Designing a minibinder against a Mycobacterium avium complex transcriptional regulator

A tryptophan on one of the target's helices was the most distinctive residue of this binding site, lying among small and branched nonpolar side chains with lysines nearby. The target was a transcriptional regulator from Mycobacterium avium complex, possibly a single domain of it, and the binder was an 87-residue minibinder. All structures and effects on binding described here were computed, and none was measured.

Target sequence: MEFWPTAAIRSALQGGDIATWKRIAGALKRDPYGRTARQVEEVLEGTRPYGIAKALWEVLERARTHLEANERAEVARHVRLLIDRSGLAPQEFASRIGVTAEELDGYLDGSTSPTAALMIRIRRLSDRFVKVKSARSAEAN

Starting binder sequence: SRAERIEEALDEHFLQTLERYGRELAKLRRKLRRVRGDREKRAEVEAQIEAAQEQYTADLLELFEGYPDLDDGREEAAVAVVERFQQ

Backbone model:
Amino acid sequence: MEFWPTAAIRSALQGGDIATWKRIAGALKRDPYGRTARQVEEVLEGTRPYGIAKALWEVLERARTHLEANERAEVARHVRLLIDRSGLAPQEFASRIGVTAEELDGYLDGSTSPTAALMIRIRRLSDRFVKVKSARSAEAN
Amino acid sequence: SRAERIEEALDEHFLQTLERYGRELAKLRRKLRRVRGDREKRAEVEAQIEAAQEQYTADLLELFEGYPDLDDGREEAAVAVVERFQQ
Repeated sequence: MEFWPTAAIRSALQGGDIATWKRIAGALKRDPYGRTARQVEEVLEGTRPYGIAKALWEVLERARTHLEANERAEVARHVRLLIDRSGLAPQEFASRIGVTAEELDGYLDGSTSPTAALMIRIRRLSDRFVKVKSARSAEAN
Repeated sequence: SRAERIEEALDEHFLQTLERYGRELAKLRRKLRRVRGDREKRAEVEAQIEAAQEQYTADLLELFEGYPDLDDGREEAAVAVVERFQQ
């Protein structure tokens, strides 16, 4: 599948067989930003597909939506962990990294994700307050 | 194996779906040729073709999502798809 020329993908979308369509669908689900996905995009660009071609396009779109949501959810879990480690209230954390509370909520519920640079700022703030928290625990003991 | 039986059933329904919509679209295209000189009748048949194509696409997408290897082994969801197409 991954070594198929684009012409073979075009032929399959125009009149292939069920075994070929299942292989394409599987490749799209496993790697929705991979070569097969790009070939399907190229073949269907500027067309109005229906039937098999449209169904496979919808498989691709759903696979991409799912992957991107999972990626944002993973980022959200990391941001939540870093806030929890800091001991800061979320509102204070947002203020210290230069975002609104609403923007931080979006990161935490996975509707958006911080930029890579902002993620570094988040990590550094969390690390800073972990060190302060550890010092206070040592003094109390 | 159970997964192989589910896949075979999905393949059968997939092929039946292709045949059904092939016949339906051929019938509608013949009707379109009969009314091509009547703008209102032509628009009605074109709307019927579009609706049939939309339903055909939706059925195929549902069948694709029913295959266990496409859905990471969710056999109960696949069985539900098979049962829907048996009716």

Helices 1 and 2 of the binder lay against the target. Each variant was made from, and compared with, the best design so far, called the incumbent. Substitutions always refer to the binder.

1. F14I replaced a helix 1 phenylalanine that touched target I18, W21 and I52. The variant ranked lower than the starting design. Isoleucine reached only target I18, and binder F64 lost contact with target A55 and V59. The shorter, branched side chain probably could not span the patch that the ring had covered.

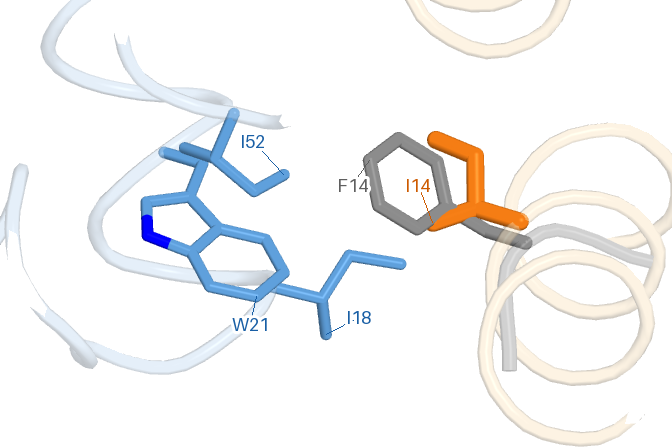
F14I is shown with target I18, W21 and I52, with the old side chain in gray, the new one in orange and target residues in blue. In every panel, a dashed line is a polar contact in that particular model; the text follows the consensus of the predictions, so the two can differ.

2. E7D shortened a helix 1 acid that formed a salt bridge with target K22, and Y67F removed the hydroxyl from a helix 2 tyrosine resting against the same lysine. The pair was computed to be strongly unfavorable. Both new residues kept those interactions, so the contacts did not explain the loss, and neither substitution could be singled out.

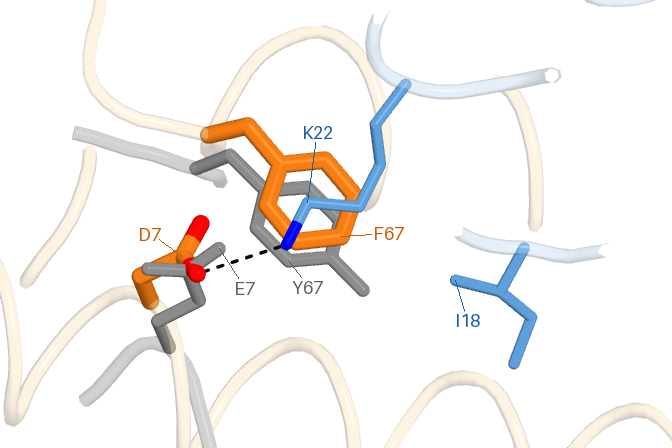
Y67F and E7D are shown with target I18 and K22.

3. A3K and G22D added charges at two helix 1 positions that had no consistent contact with the target. This variant underperformed in silico. Neither new side chain engaged the target, and the interface offered no explanation.

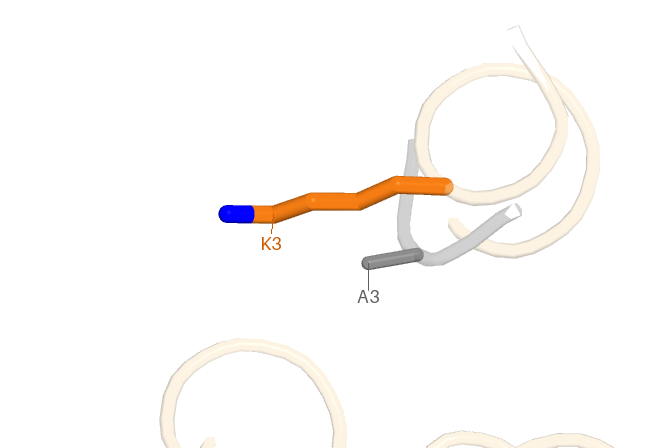
A3K is shown, with no target residue near enough to be drawn.

4. D11S removed a helix 1 aspartate that touched target I18 and formed a salt bridge with target K22. The variant ranked far worse, and its position on the target could not be modelled reliably. Serine carries no charge, which suggested that pairing with the lysine helped to anchor the binder.

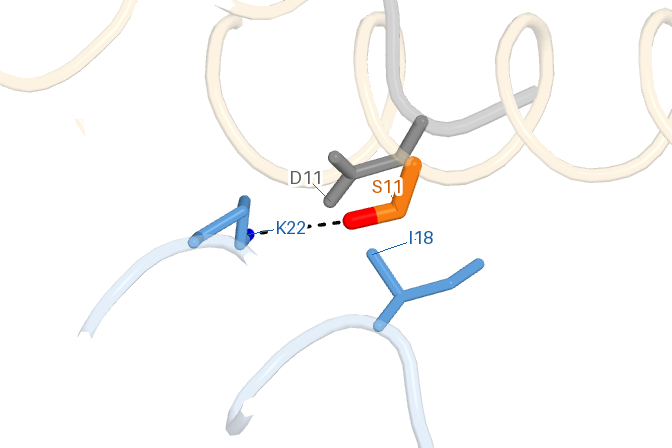
D11S is shown with target I18 and K22.

5. Y56L exchanged a helix 2 tyrosine that lay against the target's loop residues Y50 and G51. The ranking was essentially unchanged, and the incumbent stayed. Leucine kept the contact with G51 but not with Y50, so an aromatic ring appeared dispensable here.

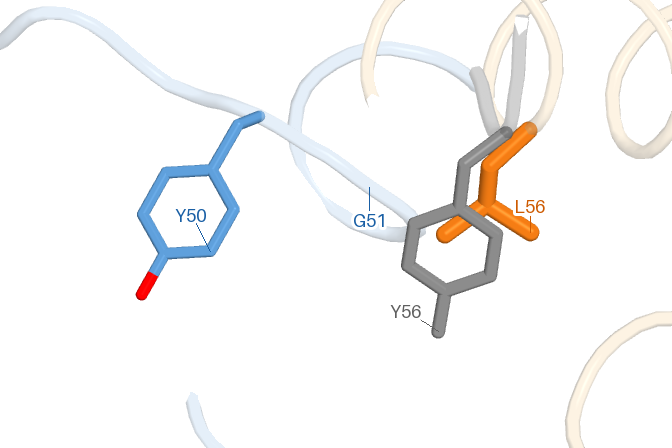
Y56L is shown with target Y50 and G51.

6. F14W enlarged the ring that touched target I18, W21 and I52. It ranked far below the incumbent. Tryptophan retained I18 and W21 but lost I52, while binder F64 gained a backbone hydrogen bond to target K29. Given the isoleucine result, the patch seemed to need the shape of phenylalanine, with neither a smaller nor a larger group fitting as well.

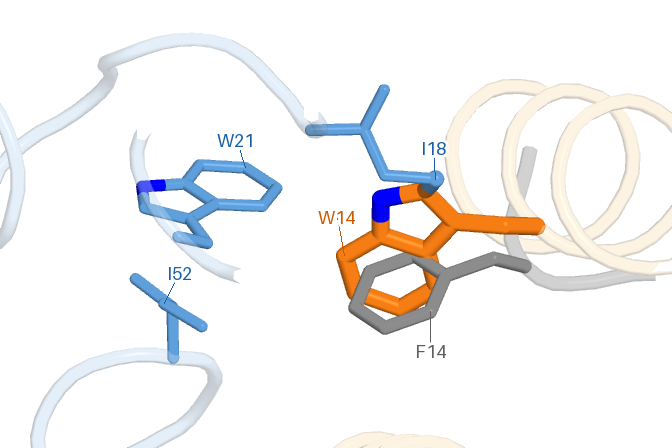
F14W is shown with target I18, W21 and I52.

7. L18P replaced a helix 1 leucine touching target W21, and E65K reversed the charge of a helix 2 glutamate that grazed target V59 and R62. Together they were computed to be unfavorable. Proline still met W21, but the lysine found no lasting partner. Binder L61 shifted from target V59 and R62 toward A55, binder F64 lost W21, and binder D71 gained a salt bridge with R62. Proline may have distorted its helix, or the lysine may have been repelled by the arginine.

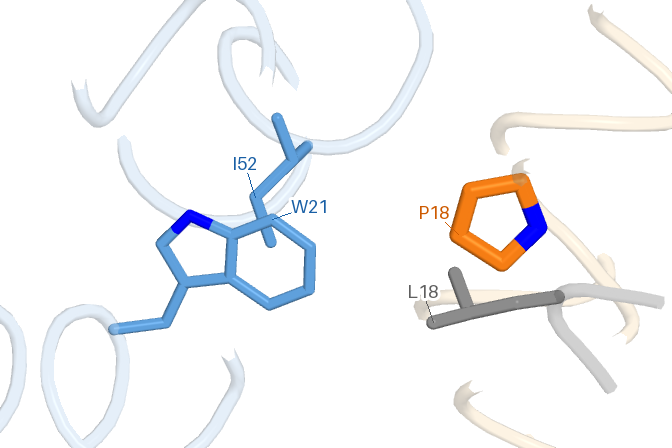
L18P is shown with target W21 and I52.

8. L60N made a polar residue of the helix 2 leucine that lay against target G51 and I52. The variant underperformed by a wide margin in silico. Asparagine held only the I52 contact. Its amide probably gave up water on entering this largely nonpolar spot without gaining hydrogen bonds in return.

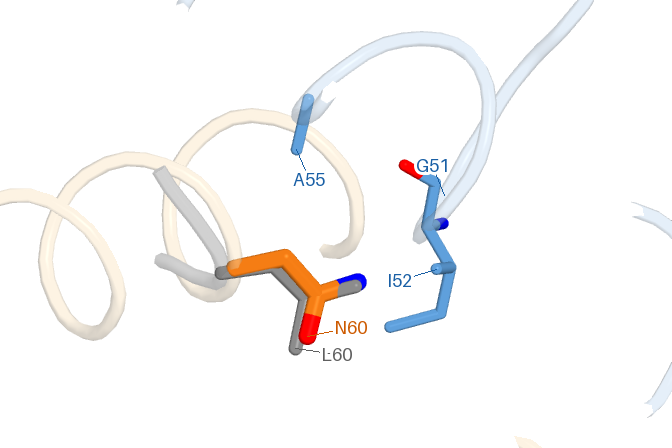
L60N is shown with target G51, I52 and A55.

9. F64L reduced the helix 2 ring that contacted target W21, A25, I52, A55, L56 and V59, while E65Y replaced the glutamate at the fringe of target V59 and R62. The combination ranked worse. Leucine kept all but I52, and tyrosine settled against V59 and R62. Elsewhere, binder F14 lost target I52 and binder Q53 lost target Y50. Looser packing around I52 was a plausible cause, but the two substitutions could not be separated.

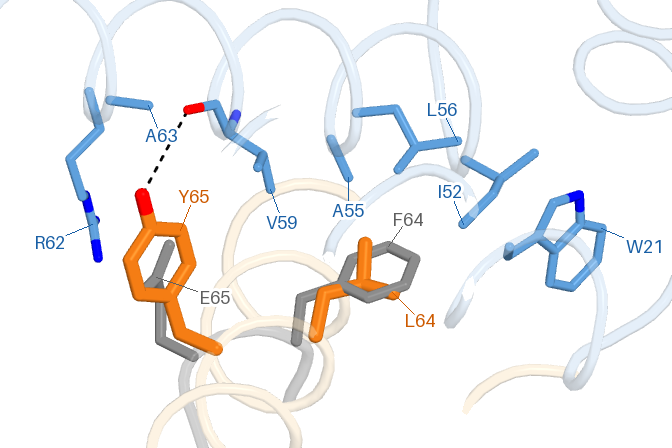
F64L and E65Y are shown with target residues including W21, I52, V59 and R62.

10. L18I altered the branching of the side chain touching target W21, and E65M replaced the glutamate that only brushed target V59 and R62. The variant ranked higher and became the incumbent, carrying both substitutions forward. Isoleucine kept the W21 contact, methionine lay against target K29, V59 and R62, and binder F64 gained a backbone hydrogen bond to K29. A flexible nonpolar chain may have suited the valine and the hydrocarbon stems of the basic residues, although neither substitution was tested alone.

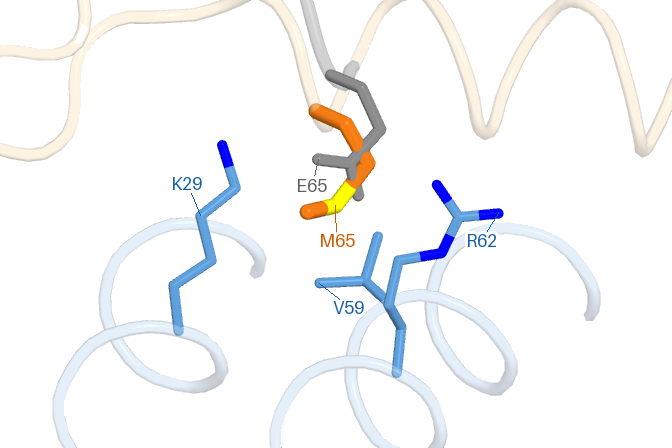
E65M is shown with target K29, V59 and R62.

11. F14L replaced the ring against target I18, W21 and I52. T57G removed a helix 2 threonine that hydrogen-bonded to the backbone of target G51 and touched target K54 and A55. The pair ranked much lower than the new incumbent. Leucine reached only I18, and glycine merely skimmed G51 and A55. Binder F64 picked up I52, but binder E7, D11 and M65 lost packing against target K22, I18 and K29, respectively. The missing ring, the missing hydrogen bond and glycine's poor helix propensity could all have contributed.

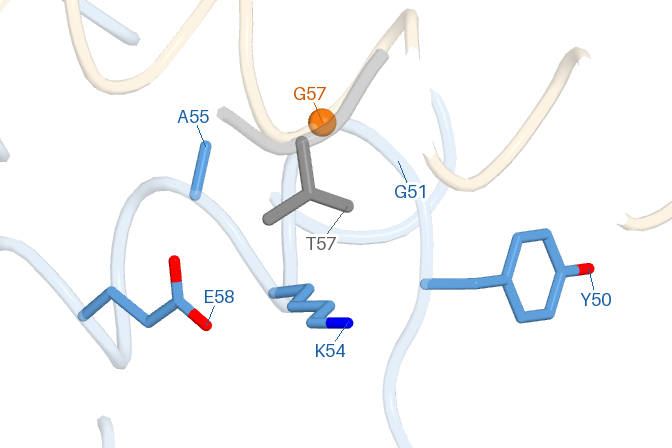
T57G is shown with target residues including G51, K54 and A55.

12. F64L was now made alone, at a ring that touched target W21, A25, A55, L56 and V59 and whose backbone hydrogen-bonded to target K29. It ranked about level with the incumbent and was not kept. Leucine retained the hydrogen bond, A55, L56 and V59 but gave up W21 and A25. Binder I18 gained target I18 and binder L61 gained target A55, while binder E7, D11 and F14 each lost some packing. This pocket apparently accepted a smaller nonpolar residue, at least in this background.

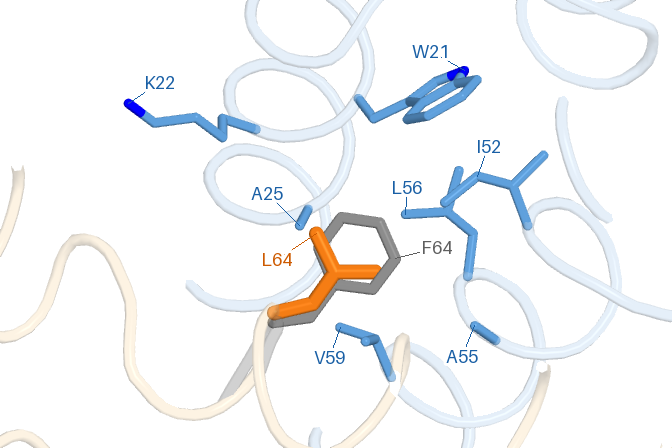
F64L is shown with target residues including W21, A25, A55, L56 and V59.

13. Y56L replaced the tyrosine against target Y50 and G51, and F64Y added a hydroxyl to the ring in the pocket between target W21 and V59. The result was computed to be highly unfavorable. Leucine kept both loop contacts, but tyrosine held only target A25 and V59, and binder E7, L61 and M65 also lost packing. Since Y56L had been neutral in the starting design, the likelier cause was a hydroxyl that the nonpolar pocket could not accommodate.

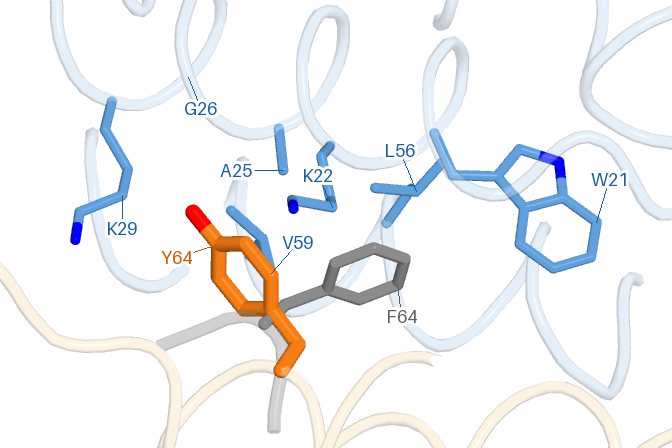
F64Y is shown with target residues including W21, A25, L56 and V59.

14. D11K reversed the charge of the aspartate that touched target I18 and paired with target K22. D69E lengthened a helix 2 acid in marginal contact with target G26, K29 and R30. The variant ranked far worse. The new lysine only grazed I18, and the glutamate made no consistent contact. Loss of the salt bridge, perhaps compounded by repulsion from K22, would agree with the D11S result, though D69E may have played a part.

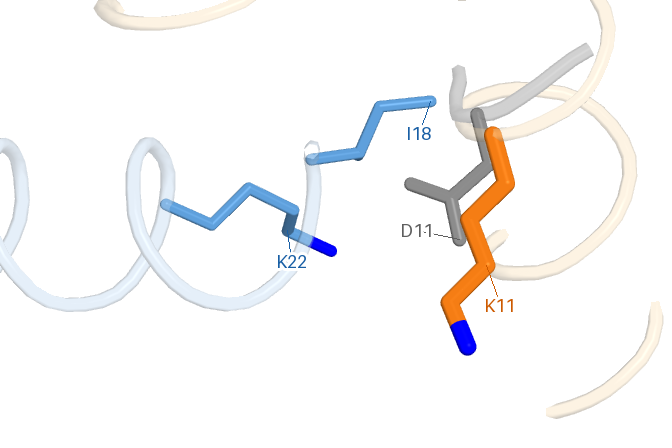
D11K is shown with target I18 and K22.

15. D11Y put an aromatic ring in place of the aspartate paired with target K22, and Y56W enlarged the ring against target Y50 and G51. This pair greatly underperformed in silico. No dependable model of the complex emerged, so new contacts could not be assigned. Removal of the acid was again a likely cause, leaving the effect of the tryptophan unknown.

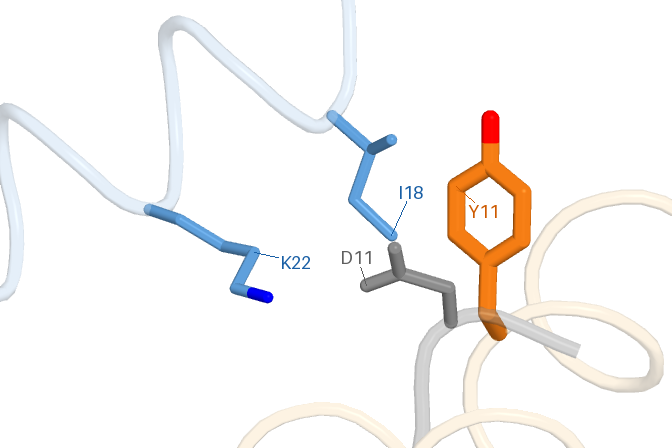
D11Y is shown with target I18 and K22.

16. F14V shrank the residue against target I18, W21 and I52, and Q53L replaced a helix 2 glutamine touching target Y50. The variant ranked lower. Leucine kept Y50, but valine reached only I18. Binder F64 gained target I52 and lost V59, and binder T57 lost target A55. Like isoleucine and leucine at position 14, valine missed W21 and I52, making it the more probable source of the loss.

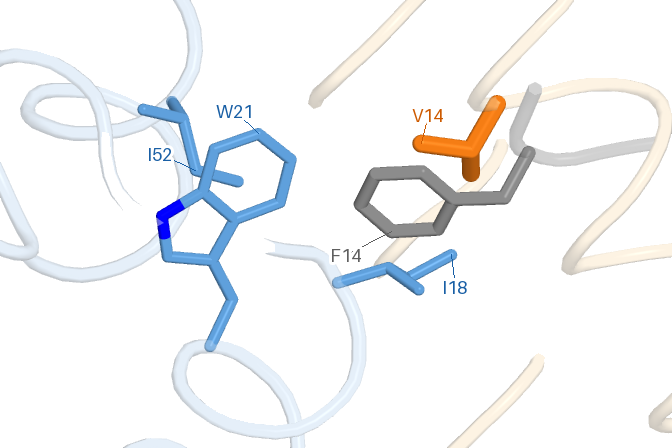
F14V is shown with target I18, W21 and I52.

17. P68L replaced a helix 2 proline that had no regular contact with the target. The variant outperformed the incumbent in silico and took its place. Leucine lay against target A25 and K29, and binder D72 formed a salt bridge with K29, although binder R74 also brought a like charge near it. Binder F64 and M65 lost their contacts with K29, and binder E7 lost packing against target K22. The gain probably came from covering more nonpolar surface, and removing proline may also have steadied the helix.

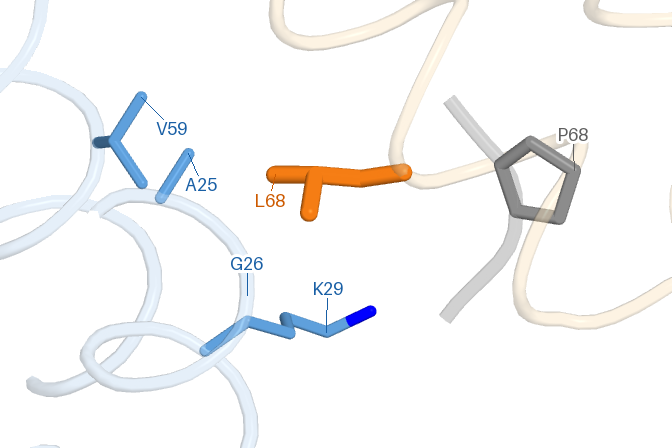
P68L is shown with target A25, G26, K29 and V59.

18. F64Y added a hydroxyl to the ring contacting target W21, A25, A55, L56 and V59, and L68P restored proline where leucine had met target A25 and K29. The combination ranked far lower. Tyrosine lost A55 and L56, proline made no lasting contact, and binder L61 moved from target V59 to A55. Binder R74 no longer approached K29. The reversion presumably surrendered the previous gain, and the hydroxyl again seemed a poor match for the pocket.

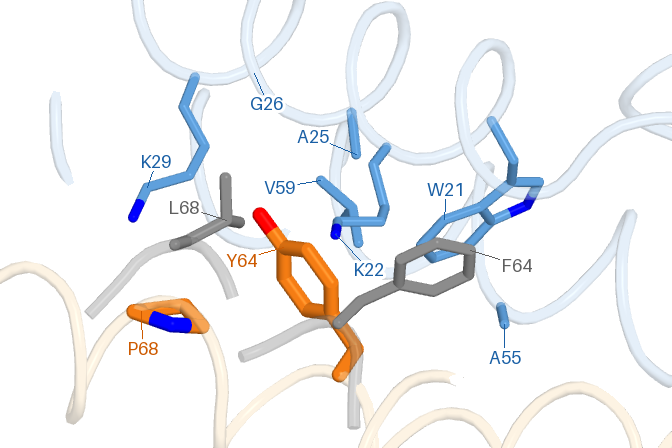
F64Y and L68P are shown with target residues including W21, A25, K29, A55 and V59.

The best design overall was variant 17, which carried L18I, E65M and P68L. It ranked higher than the starting design, and its interface was predicted with confidence.

Final binder sequence: SRAERIEEALDEHFLQTIERYGRELAKLRRKLRRVRGDREKRAEVEAQIEAAQEQYTADLLELFMGYLDLDDGREEAAVAVVERFQQ

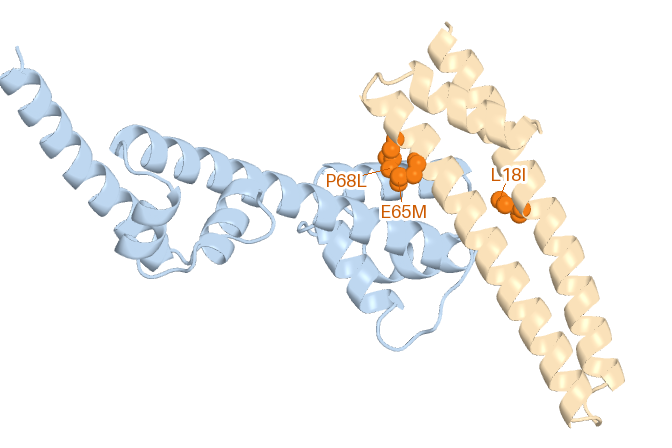
The whole final complex is shown with the target in pale blue, the binder in pale orange and the side chains that differ from the start as orange spheres.

Against this target, the predictions favored a nonpolar core bordered by acids that paired with lysines. On the binder, the core called for phenylalanine at position 14 against target I18, W21 and I52, leucine at 60 against target G51 and I52, and phenylalanine at 64, or leucine in one background, between target W21 and V59. Aspartate at 11 appeared essential for its salt bridge with target K22. Leucine at 68 extended the interface over target A25 and K29, while isoleucine at 18 and methionine at 65 were favored as a pair. Binder E7, T57 and Y67 were worth retaining on weaker evidence, since they were changed only alongside other residues, whereas position 56 tolerated leucine. The predictions argued against removing the charge at 11, resizing the ring at 14, placing polar groups at 60 or 64, and using proline at 68 or, less certainly, at 18.